# Refining a minibinder against Elongin-B

The target is Elongin-B: MDVFLMIRRKKLTIFTDAKDTTTVLELKKIIEGILKIPPQDQQLFNKDNTIMEDDRMLQDYGLTSATAKAQSPATVGLAVRESVDTFEHLELTPYSAPPDLPDVMKSQEANGQEQSS

The starting design is a 65-residue minibinder: PPRYAVVEEDPENGIINIYIYKALSKEMLEFIFKLYKIKEIYFEGRKGIAYAENGYRVVFVILLQ

Backbone model:
């Protein structure tokens, strides 16, 4: 089954698809083809910032066709090795949206979620 | 090789660069437009220019491998 992903590192995002049976190592090899970073220099993070292990499948981390859809892709964090012993900190910045959005939050928060019926 | 898009945000210059390799599903492309609040896109061949609601210039490049 297809799963749809946002692989995010700082101000860079990769949008791609894979299979729920794709291993984490296979995903790192896909990323290598895109970013030219070898898998041993990659660290991938699930949505709870848990490190994803190379020999596990994406579905083992809850990445399935039901949770990772084309219209609502799942986020995978990416950190890149800085030295033999260290990876950079996982830094997922907000999307580059204007700061004027906080005005909406401070003015009206009642029924912020629309009524579902 | 998979189909993918790479988005690079450059807030210092007010630019969002979007590189599309092969094809992207319509649903995923629509998600990208909604996420970055992209309005009015004009393509000429494999290059496109649009603007986000925040005034950022959005540059699209469609690449074939």
């Amino acid at each position: 089954m297809d799963v749809f992903l946002m692989i995010r590192r700082k101000k860079l995002t990769i949008f791609t698809d894979a299979k729920d049976t794709t291993t984490v190592l296979e995903l790192k090899k896909i990323i290598e083809g895109i970013l030219k970073i070898p898998p041993q220099d990659q660290q991938l993070f699930n949505k709870d910032n848990t490190i994803m292990e190379d020999d596990r499948m994406l579905q083992d981390y809850g990445l399935t066709s039901a949770t990772a859809k084309a219209q609502s892709p799942a986020t995978v964090g990416l950190a890149v090795r800085e030295s033999v012993d260290t990876f950079e900190h996982l830094e997922l910045t907000p999307y580059s949206a204007p700061p004027d959005l906080p005005d909406v939050m401070k003015s009206q928060e009642a029924n912020g979620q629309e009524q579902s019926s | 090789p998979p189909r993918y898009a790479v988005v690079e945000e450059d807030p210092e210059n007010g630019i969002i660069n979007i590189y599309i390799y092969k094809a992207l599903s319509k649903e995923m492309l629509e998600f990208i437009f909604k996420l970055y609040k992209i309005k009015e896109i004009y393509f000429e061949g494999r290059k496109g220019i649009a603007y986000a609601e925040n005034g950022y210039r959005v540059v699209f490049v469609i690449l074939l491998q």

The site centers on an exposed strand of the target. The binder's first strand lies alongside it, with Ala5, Val7 and Glu9 making backbone hydrogen bonds to target Phe15, Thr13 and Lys11. Binder helix residues Met28, Phe31 and Ile32 gather around target Phe15, while binder loops meet the target loop that carries Tyr95 and Ser96.

All structures and binding outcomes here are computed predictions, not experimental measurements. Each trial modifies the working design, the best so far, and is compared with it.

## 1. Glu9 to Thr and Leu24 to Tyr

Changing Glu9 to Thr and Leu24 to Tyr weakens the modelled interaction. Thr9 keeps the backbone bond to target Lys11 but loses glutamate's contact with target Tyr95 and its hydrogen bonding to Ser96. Tyr24 gives up a marginal contact with target Phe15, and the binder shifts. Threonine's shorter reach may matter, but the substitutions cannot be judged separately.

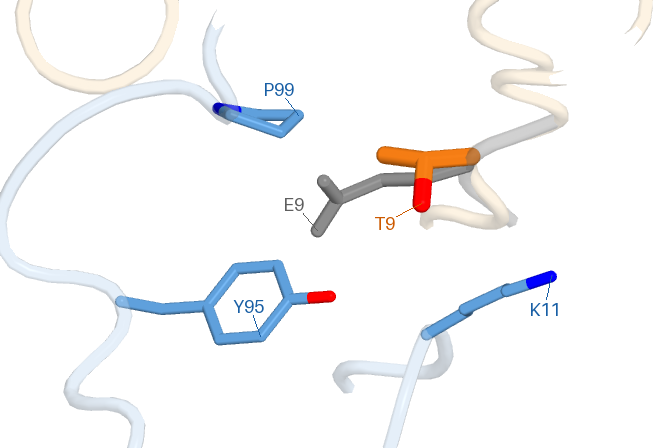
Glu9 to Thr near target Lys11, Tyr95 and Pro99, with the old binder overlaid on the new pose, the old side chain gray, the new orange and target residues blue. Only one of the repeated predictions is pictured each time, with dashes for its possible hydrogen bonds; the text follows the consensus of the predictions, so the two can differ.

## 2. Phe60 to Leu

Phe60 to Leu leaves the modelled interaction about the same. Neither side chain steadily touches the target from this spot on the binder's fifth strand, which may explain the tolerance. The working design keeps Phe60.

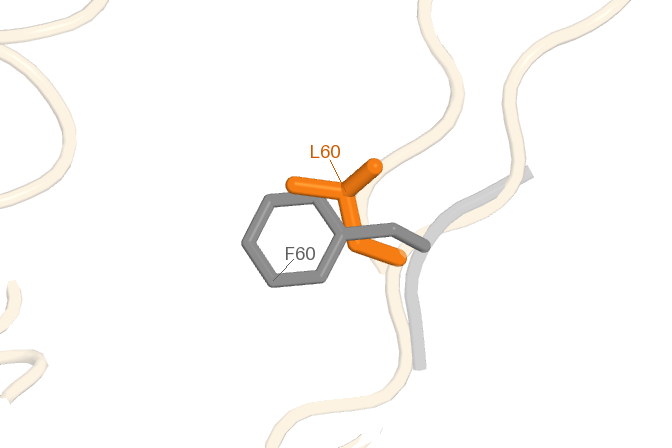
Phe60 to Leu, with no target residue near enough to draw.

## 3. Ile32 to Phe

Ile32 to Phe is disfavored by the calculation. Either residue rests against target Phe15, but with the larger ring, binder Tyr36 loses its own contact there. Binder Tyr4 and Phe31 also part from target Thr16 and Ser72. The added bulk probably crowds an already filled cluster.

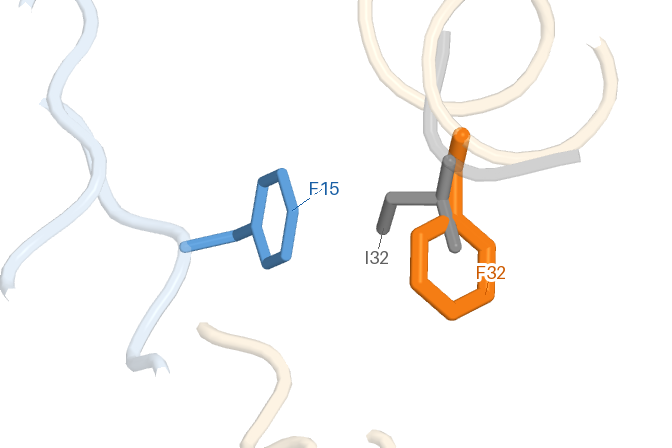
Ile32 to Phe beside target Phe15.

## 4. Arg3 to Lys

Arg3 to Lys makes little difference to the calculation. This loop residue keeps its backbone hydrogen bond to target Thr16 but loses the salt bridge to Asp17, while binder Tyr56 gains contact with target Ala97. The salt bridge therefore seems dispensable, though Arg3 stays.

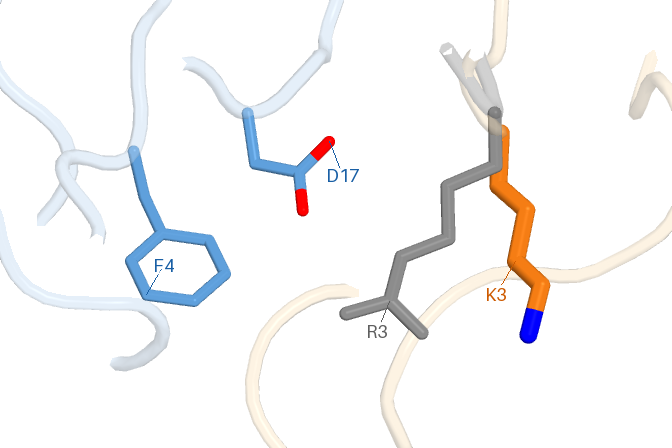
Arg3 to Lys near target Phe4 and Asp17.

## 5. Val6 to Phe and Asn54 to Val

With Val6 to Phe and Asn54 to Val, the modelled interaction gets weaker. Phe6 extends beyond target Leu12 to reach target Ile14 and Leu35, and Val54 preserves the contact with target Pro98. However, binder Arg3 loses its bond to target Thr16, and binder Glu8 leaves target Leu12. Either substitution could be responsible.

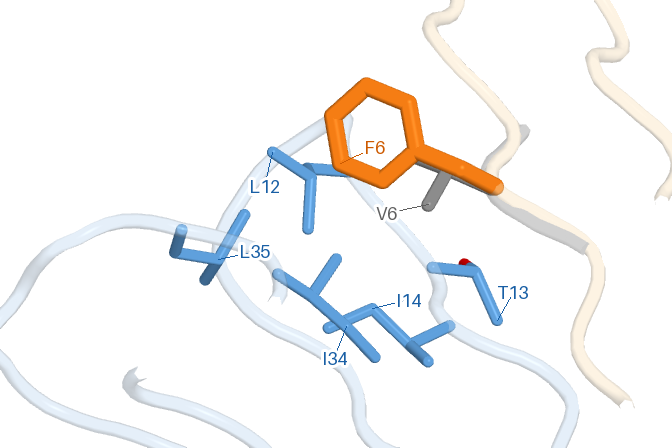
Val6 to Phe among target Leu12, Ile14, Ile34 and Leu35, with the old binder overlaid on the new pose.

## 6. Asn54 to Phe

Asn54 to Phe is strongly disfavored by the calculation. Old and new residues both lie against target Pro98, so the contacts do not explain the result. A large nonpolar ring may be a poor fit for this binder loop.

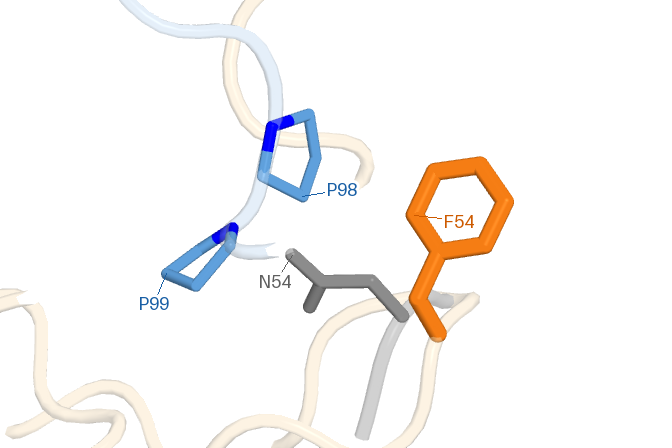
Asn54 to Phe near target Pro98 and Pro99, with the old binder overlaid on the new pose.

## 7. Tyr56 to Thr

After Tyr56 to Thr, the modelled interaction is essentially unchanged. Tyrosine leans on target Ser96 from the fifth strand, whereas threonine only grazes it, and binder Tyr4 loses target Thr16. These contacts appear to contribute little here. Tyr56 is retained.

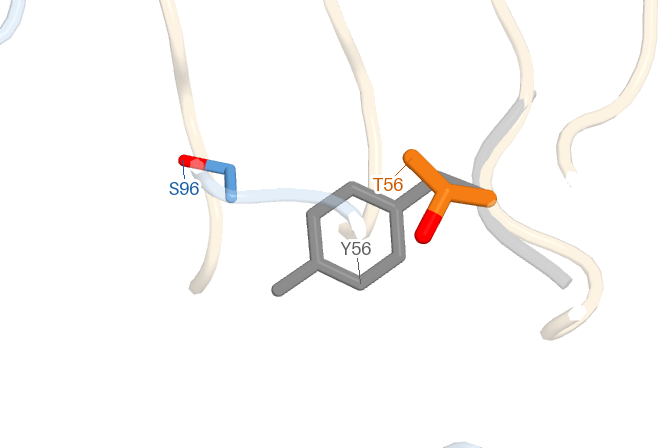
Tyr56 to Thr beside target Ser96, with the old binder overlaid on the new pose.

## 8. Tyr4 to Pro

The calculation disfavors Tyr4 to Pro. Proline still meets target Ile34 but no longer Thr16. Binder Arg3 also loses its backbone bond to target Thr16, and binder Phe31 separates from target Ser72. Proline's constrained backbone may distort the approach to the first strand.

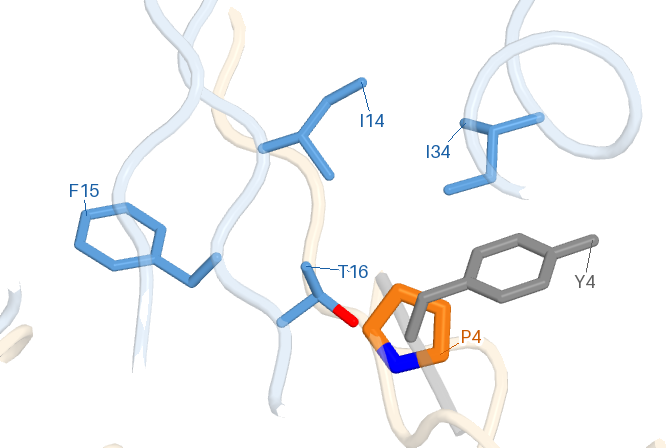
Tyr4 to Pro near target Ile14, Phe15, Thr16 and Ile34.

## 9. Ser25 to Asp

The calculation favors Ser25 to Asp. In the loop before the helix, serine only brushes target Ala70, whereas aspartate settles against target Phe4. That contact may help, and aspartate can also stabilize the start of a helix. Asp25 enters the working design.

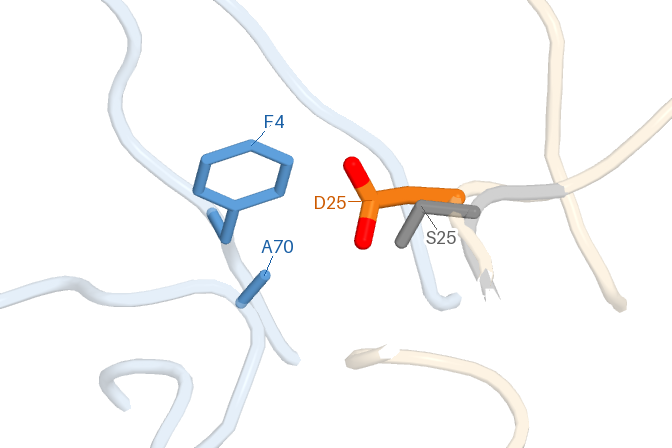
Ser25 to Asp near target Phe4 and Ala70.

## 10. Val59 to Asn

Val59 to Asn makes the modelled interaction stronger. Neither residue has a lasting contact with the target from this fifth-strand position, so the interface offers no explanation. The effect may be indirect, through the binder's fold. Asn59 is carried forward.

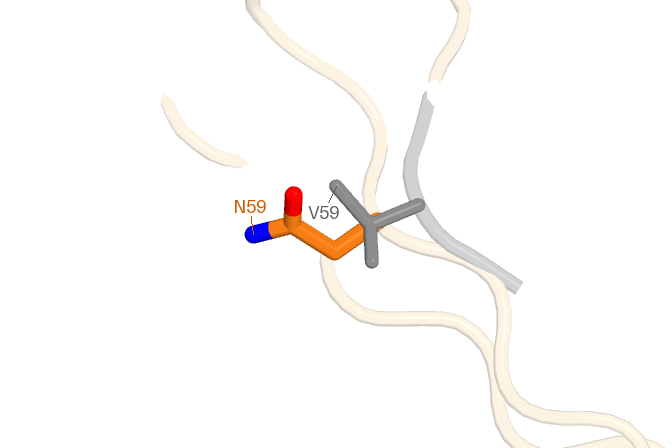
Val59 to Asn, with no target residue near enough to draw.

## 11. Arg3 to Tyr and Glu9 to Arg

Together, Arg3 to Tyr and Glu9 to Arg are disfavored by the calculation. Tyr3 trades the salt bridge with target Asp17 for contact with Thr16 and Ile34. Arg9 hydrogen-bonds to target Thr93 instead of Ser96 and brings positive charge close to target Arg8. The binder moves, engaging its Pro2 but losing contacts at Tyr4, Val6 and Asp25. Charge repulsion is a plausible cost, though this trial does not isolate it.

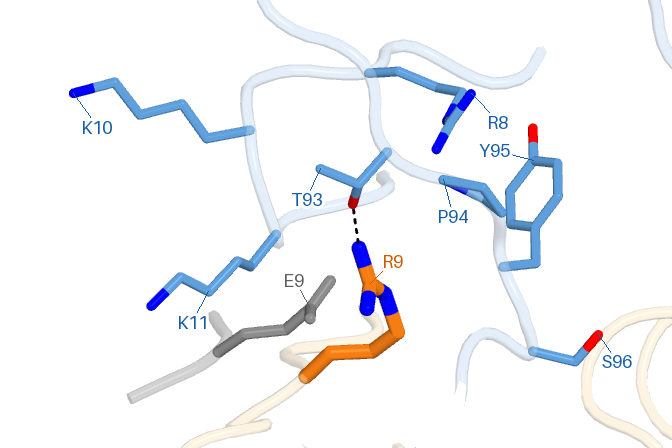
Glu9 to Arg near target Arg8, Lys11, Thr93 and Ser96.

## 12. Tyr36 to Gln

Tyr36 to Gln weakens the modelled interaction. From the loop after the helix, tyrosine spans target Phe15 and Tyr95. Glutamine reaches only Tyr95, and the binder changes position. A flexible amide probably covers this aromatic patch less well than a ring does.

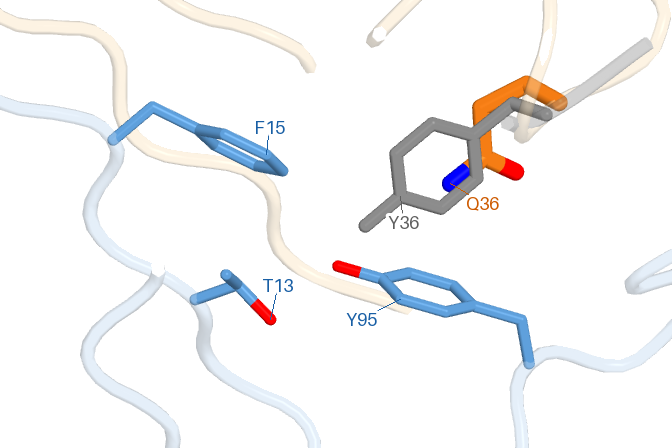
Tyr36 to Gln near target Thr13, Phe15 and Tyr95.

## 13. Val7 to Gln

With Val7 to Gln, the modelled interaction gets much weaker. Glutamine preserves the strand pairing and the contact with target Phe15, and even adds a hydrogen bond to target Thr13. Binder Tyr36, however, loses target Tyr95. The new bond probably cannot repay the cost of placing a polar group in a hydrophobic cluster.

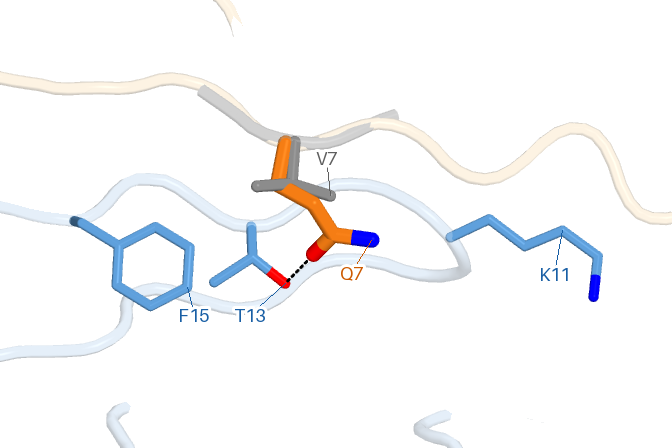
Val7 to Gln beside target Lys11, Thr13 and Phe15.

## 14. Tyr36 to Asn

Tyr36 to Asn is disfavored by the calculation. Asparagine hydrogen-bonds to target Tyr95, and binder Glu9 gains a salt bridge to target Arg8, but position 36 again loses target Phe15. The glutamine variant shares this loss, suggesting that the ring's coverage is worth more than the added polar contacts.

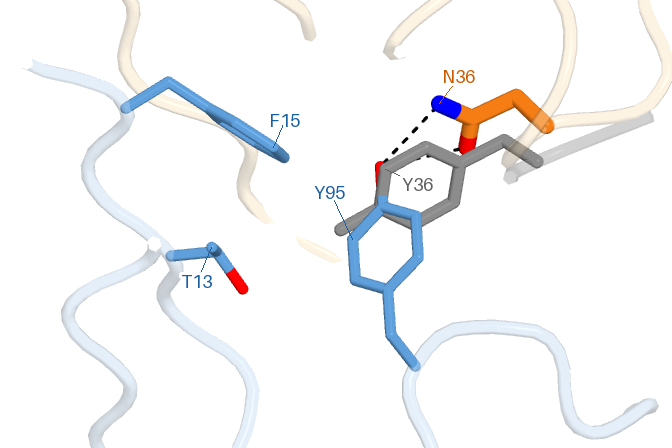
Tyr36 to Asn near target Thr13, Phe15 and Tyr95.

## 15. Asn54 to Ile

Asn54 to Ile gives a weaker modelled interaction. In the current working design, Asn54 touches target Pro98 and hydrogen-bonds to the backbone of Ser96. Isoleucine exchanges these for contact with target Pro99. Binder Pro2, Arg3 and Glu27 gain contacts, while Tyr36 loses target Tyr95. Taken with the earlier variants, this suggests that the loop prefers a small polar residue to a hydrophobic one.

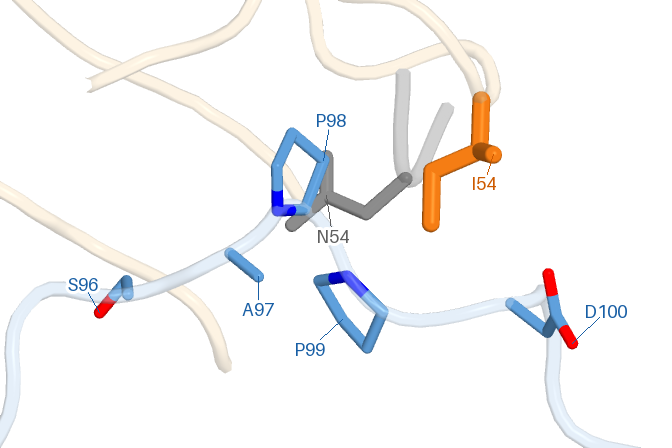
Asn54 to Ile beside target Ser96 through Asp100.

## 16. Ala5 to Tyr

The calculation strongly disfavors Ala5 to Tyr. Tyrosine keeps the backbone bond to target Phe15 and adds side-chain contact with it. Around target Thr16, binder Tyr4 and Met28 lose contact while Arg3 and Leu24 gain it. This rearrangement suggests that there is too little room for a ring at position 5.

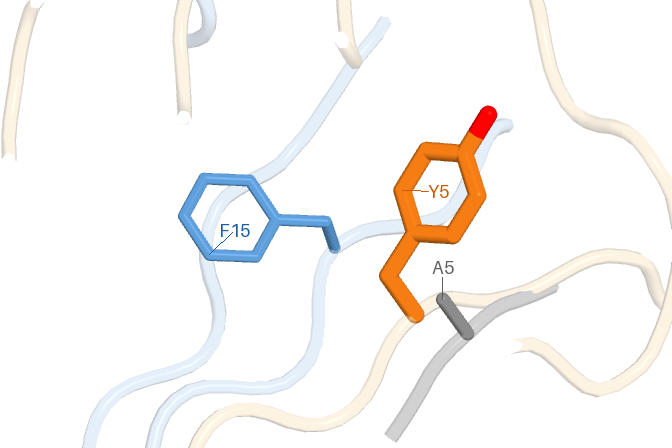
Ala5 to Tyr beside target Phe15.

## 17. Leu35 to Arg and Ala52 to Leu

Changing binder Leu35 to Arg and Ala52 to Leu strengthens the modelled interaction. Where leucine touches target Phe15 and Tyr95, Arg35 lies along Tyr95 and Ser96 and hydrogen-bonds to the Tyr95 backbone. Arginine's long stem and polar tip seem suited to this loop. On the fourth strand, Leu52 just reaches target Pro99, where alanine has no steady contact.

The binder shifts, and its Phe31 and Ile32 engage target Tyr95 as Tyr36 leaves it. Binder Glu9 stops bonding to target Ser96, so that link appears replaceable. Neither substitution can be credited alone, and both join the working design.

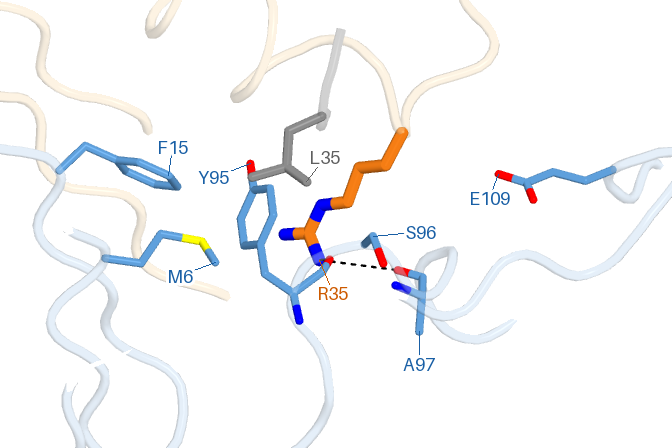
Leu35 to Arg near target Met6, Phe15, Tyr95 and Ser96.

## 18. Tyr4 to Phe and Ala5 to Tyr

Combining Tyr4 to Phe with Ala5 to Tyr makes the modelled interaction much weaker. Binder Phe4 keeps target Ile34 but loses Thr16, and Tyr5 again presses on target Phe15. Binder Arg3, Asp25 and Met28 lose target Asp17, Phe4 and Pro73, respectively. Trial 16 suggests that Tyr5 could account for the decline, leaving the effect at position 4 uncertain.

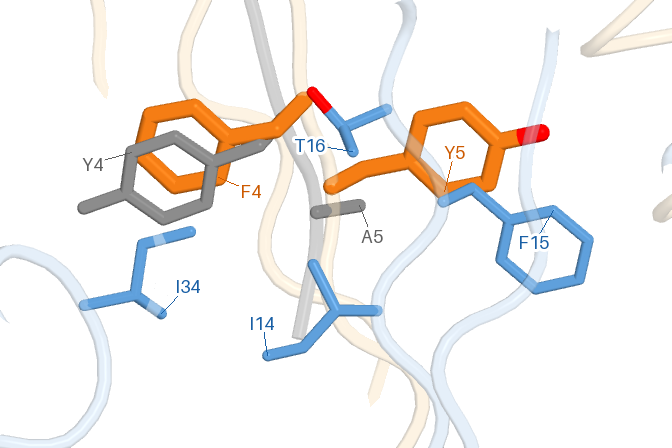
Tyr4 to Phe and Ala5 to Tyr near target Ile14, Phe15, Thr16 and Ile34.

## 19. Lys34 to Gln

Lys34 to Gln is strongly disfavored by the calculation. Neither helix residue holds a steady target contact, yet the binder moves. Its Asp25 and Met28 lose target Phe4 and Pro73, while its Arg3 and Tyr36 gain contacts. Direct contacts do not explain this, but lysine may help position the helix.

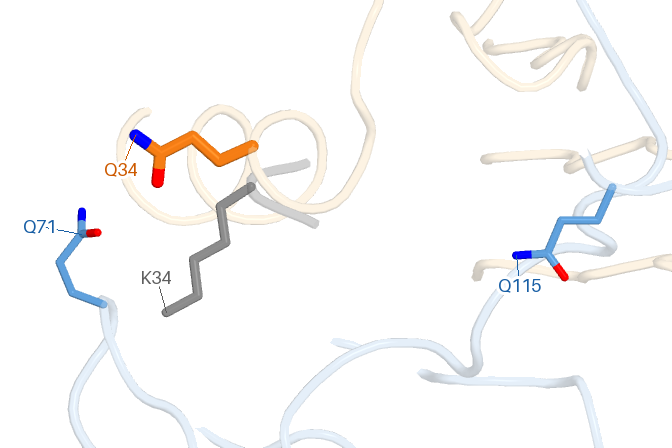
Lys34 to Gln with target Gln71 and Gln115.

## The final design and the target's preferences

The best design carries Ser25 to Asp, Leu35 to Arg, Ala52 to Leu and Val59 to Asn. The calculation strongly favors it over the start and predicts its interface with confidence.

Its sequence is: PPRYAVVEEDPENGIINIYIYKALDKEMLEFIFKRYKIKEIYFEGRKGIAYLENGYRVNFVILLQ

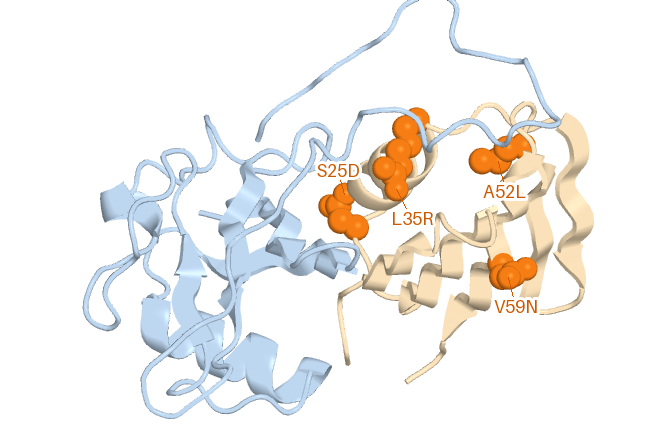
The final complex, with the target pale blue, the binder pale orange and the substituted side chains as orange spheres.

The predictions favor a binder strand paired with target Lys11, Thr13 and Phe15, with a small residue at position 5 and a compact hydrophobic one at 7. Tyrosine at 4 covers target Thr16 and Ile34, and glutamate at 9 complements target Arg8. Binder Met28, Phe31 and Ile32 supply the hydrophobic cover for target Phe15.

Around this center, the predictions favor aspartate at binder position 25, tyrosine at 36 and asparagine at 54. Arginine at 35, tested only with leucine at 52, engages the target's Tyr95 loop. Binder Lys34 and Asn59 are preferred despite lacking steady target contacts.

The calculation argues against aromatic bulk at binder positions 5 and 32, proline at 4, amide side chains at 7, 34 and 36, hydrophobic residues at 54 and, less certainly, positive charge facing target Arg8.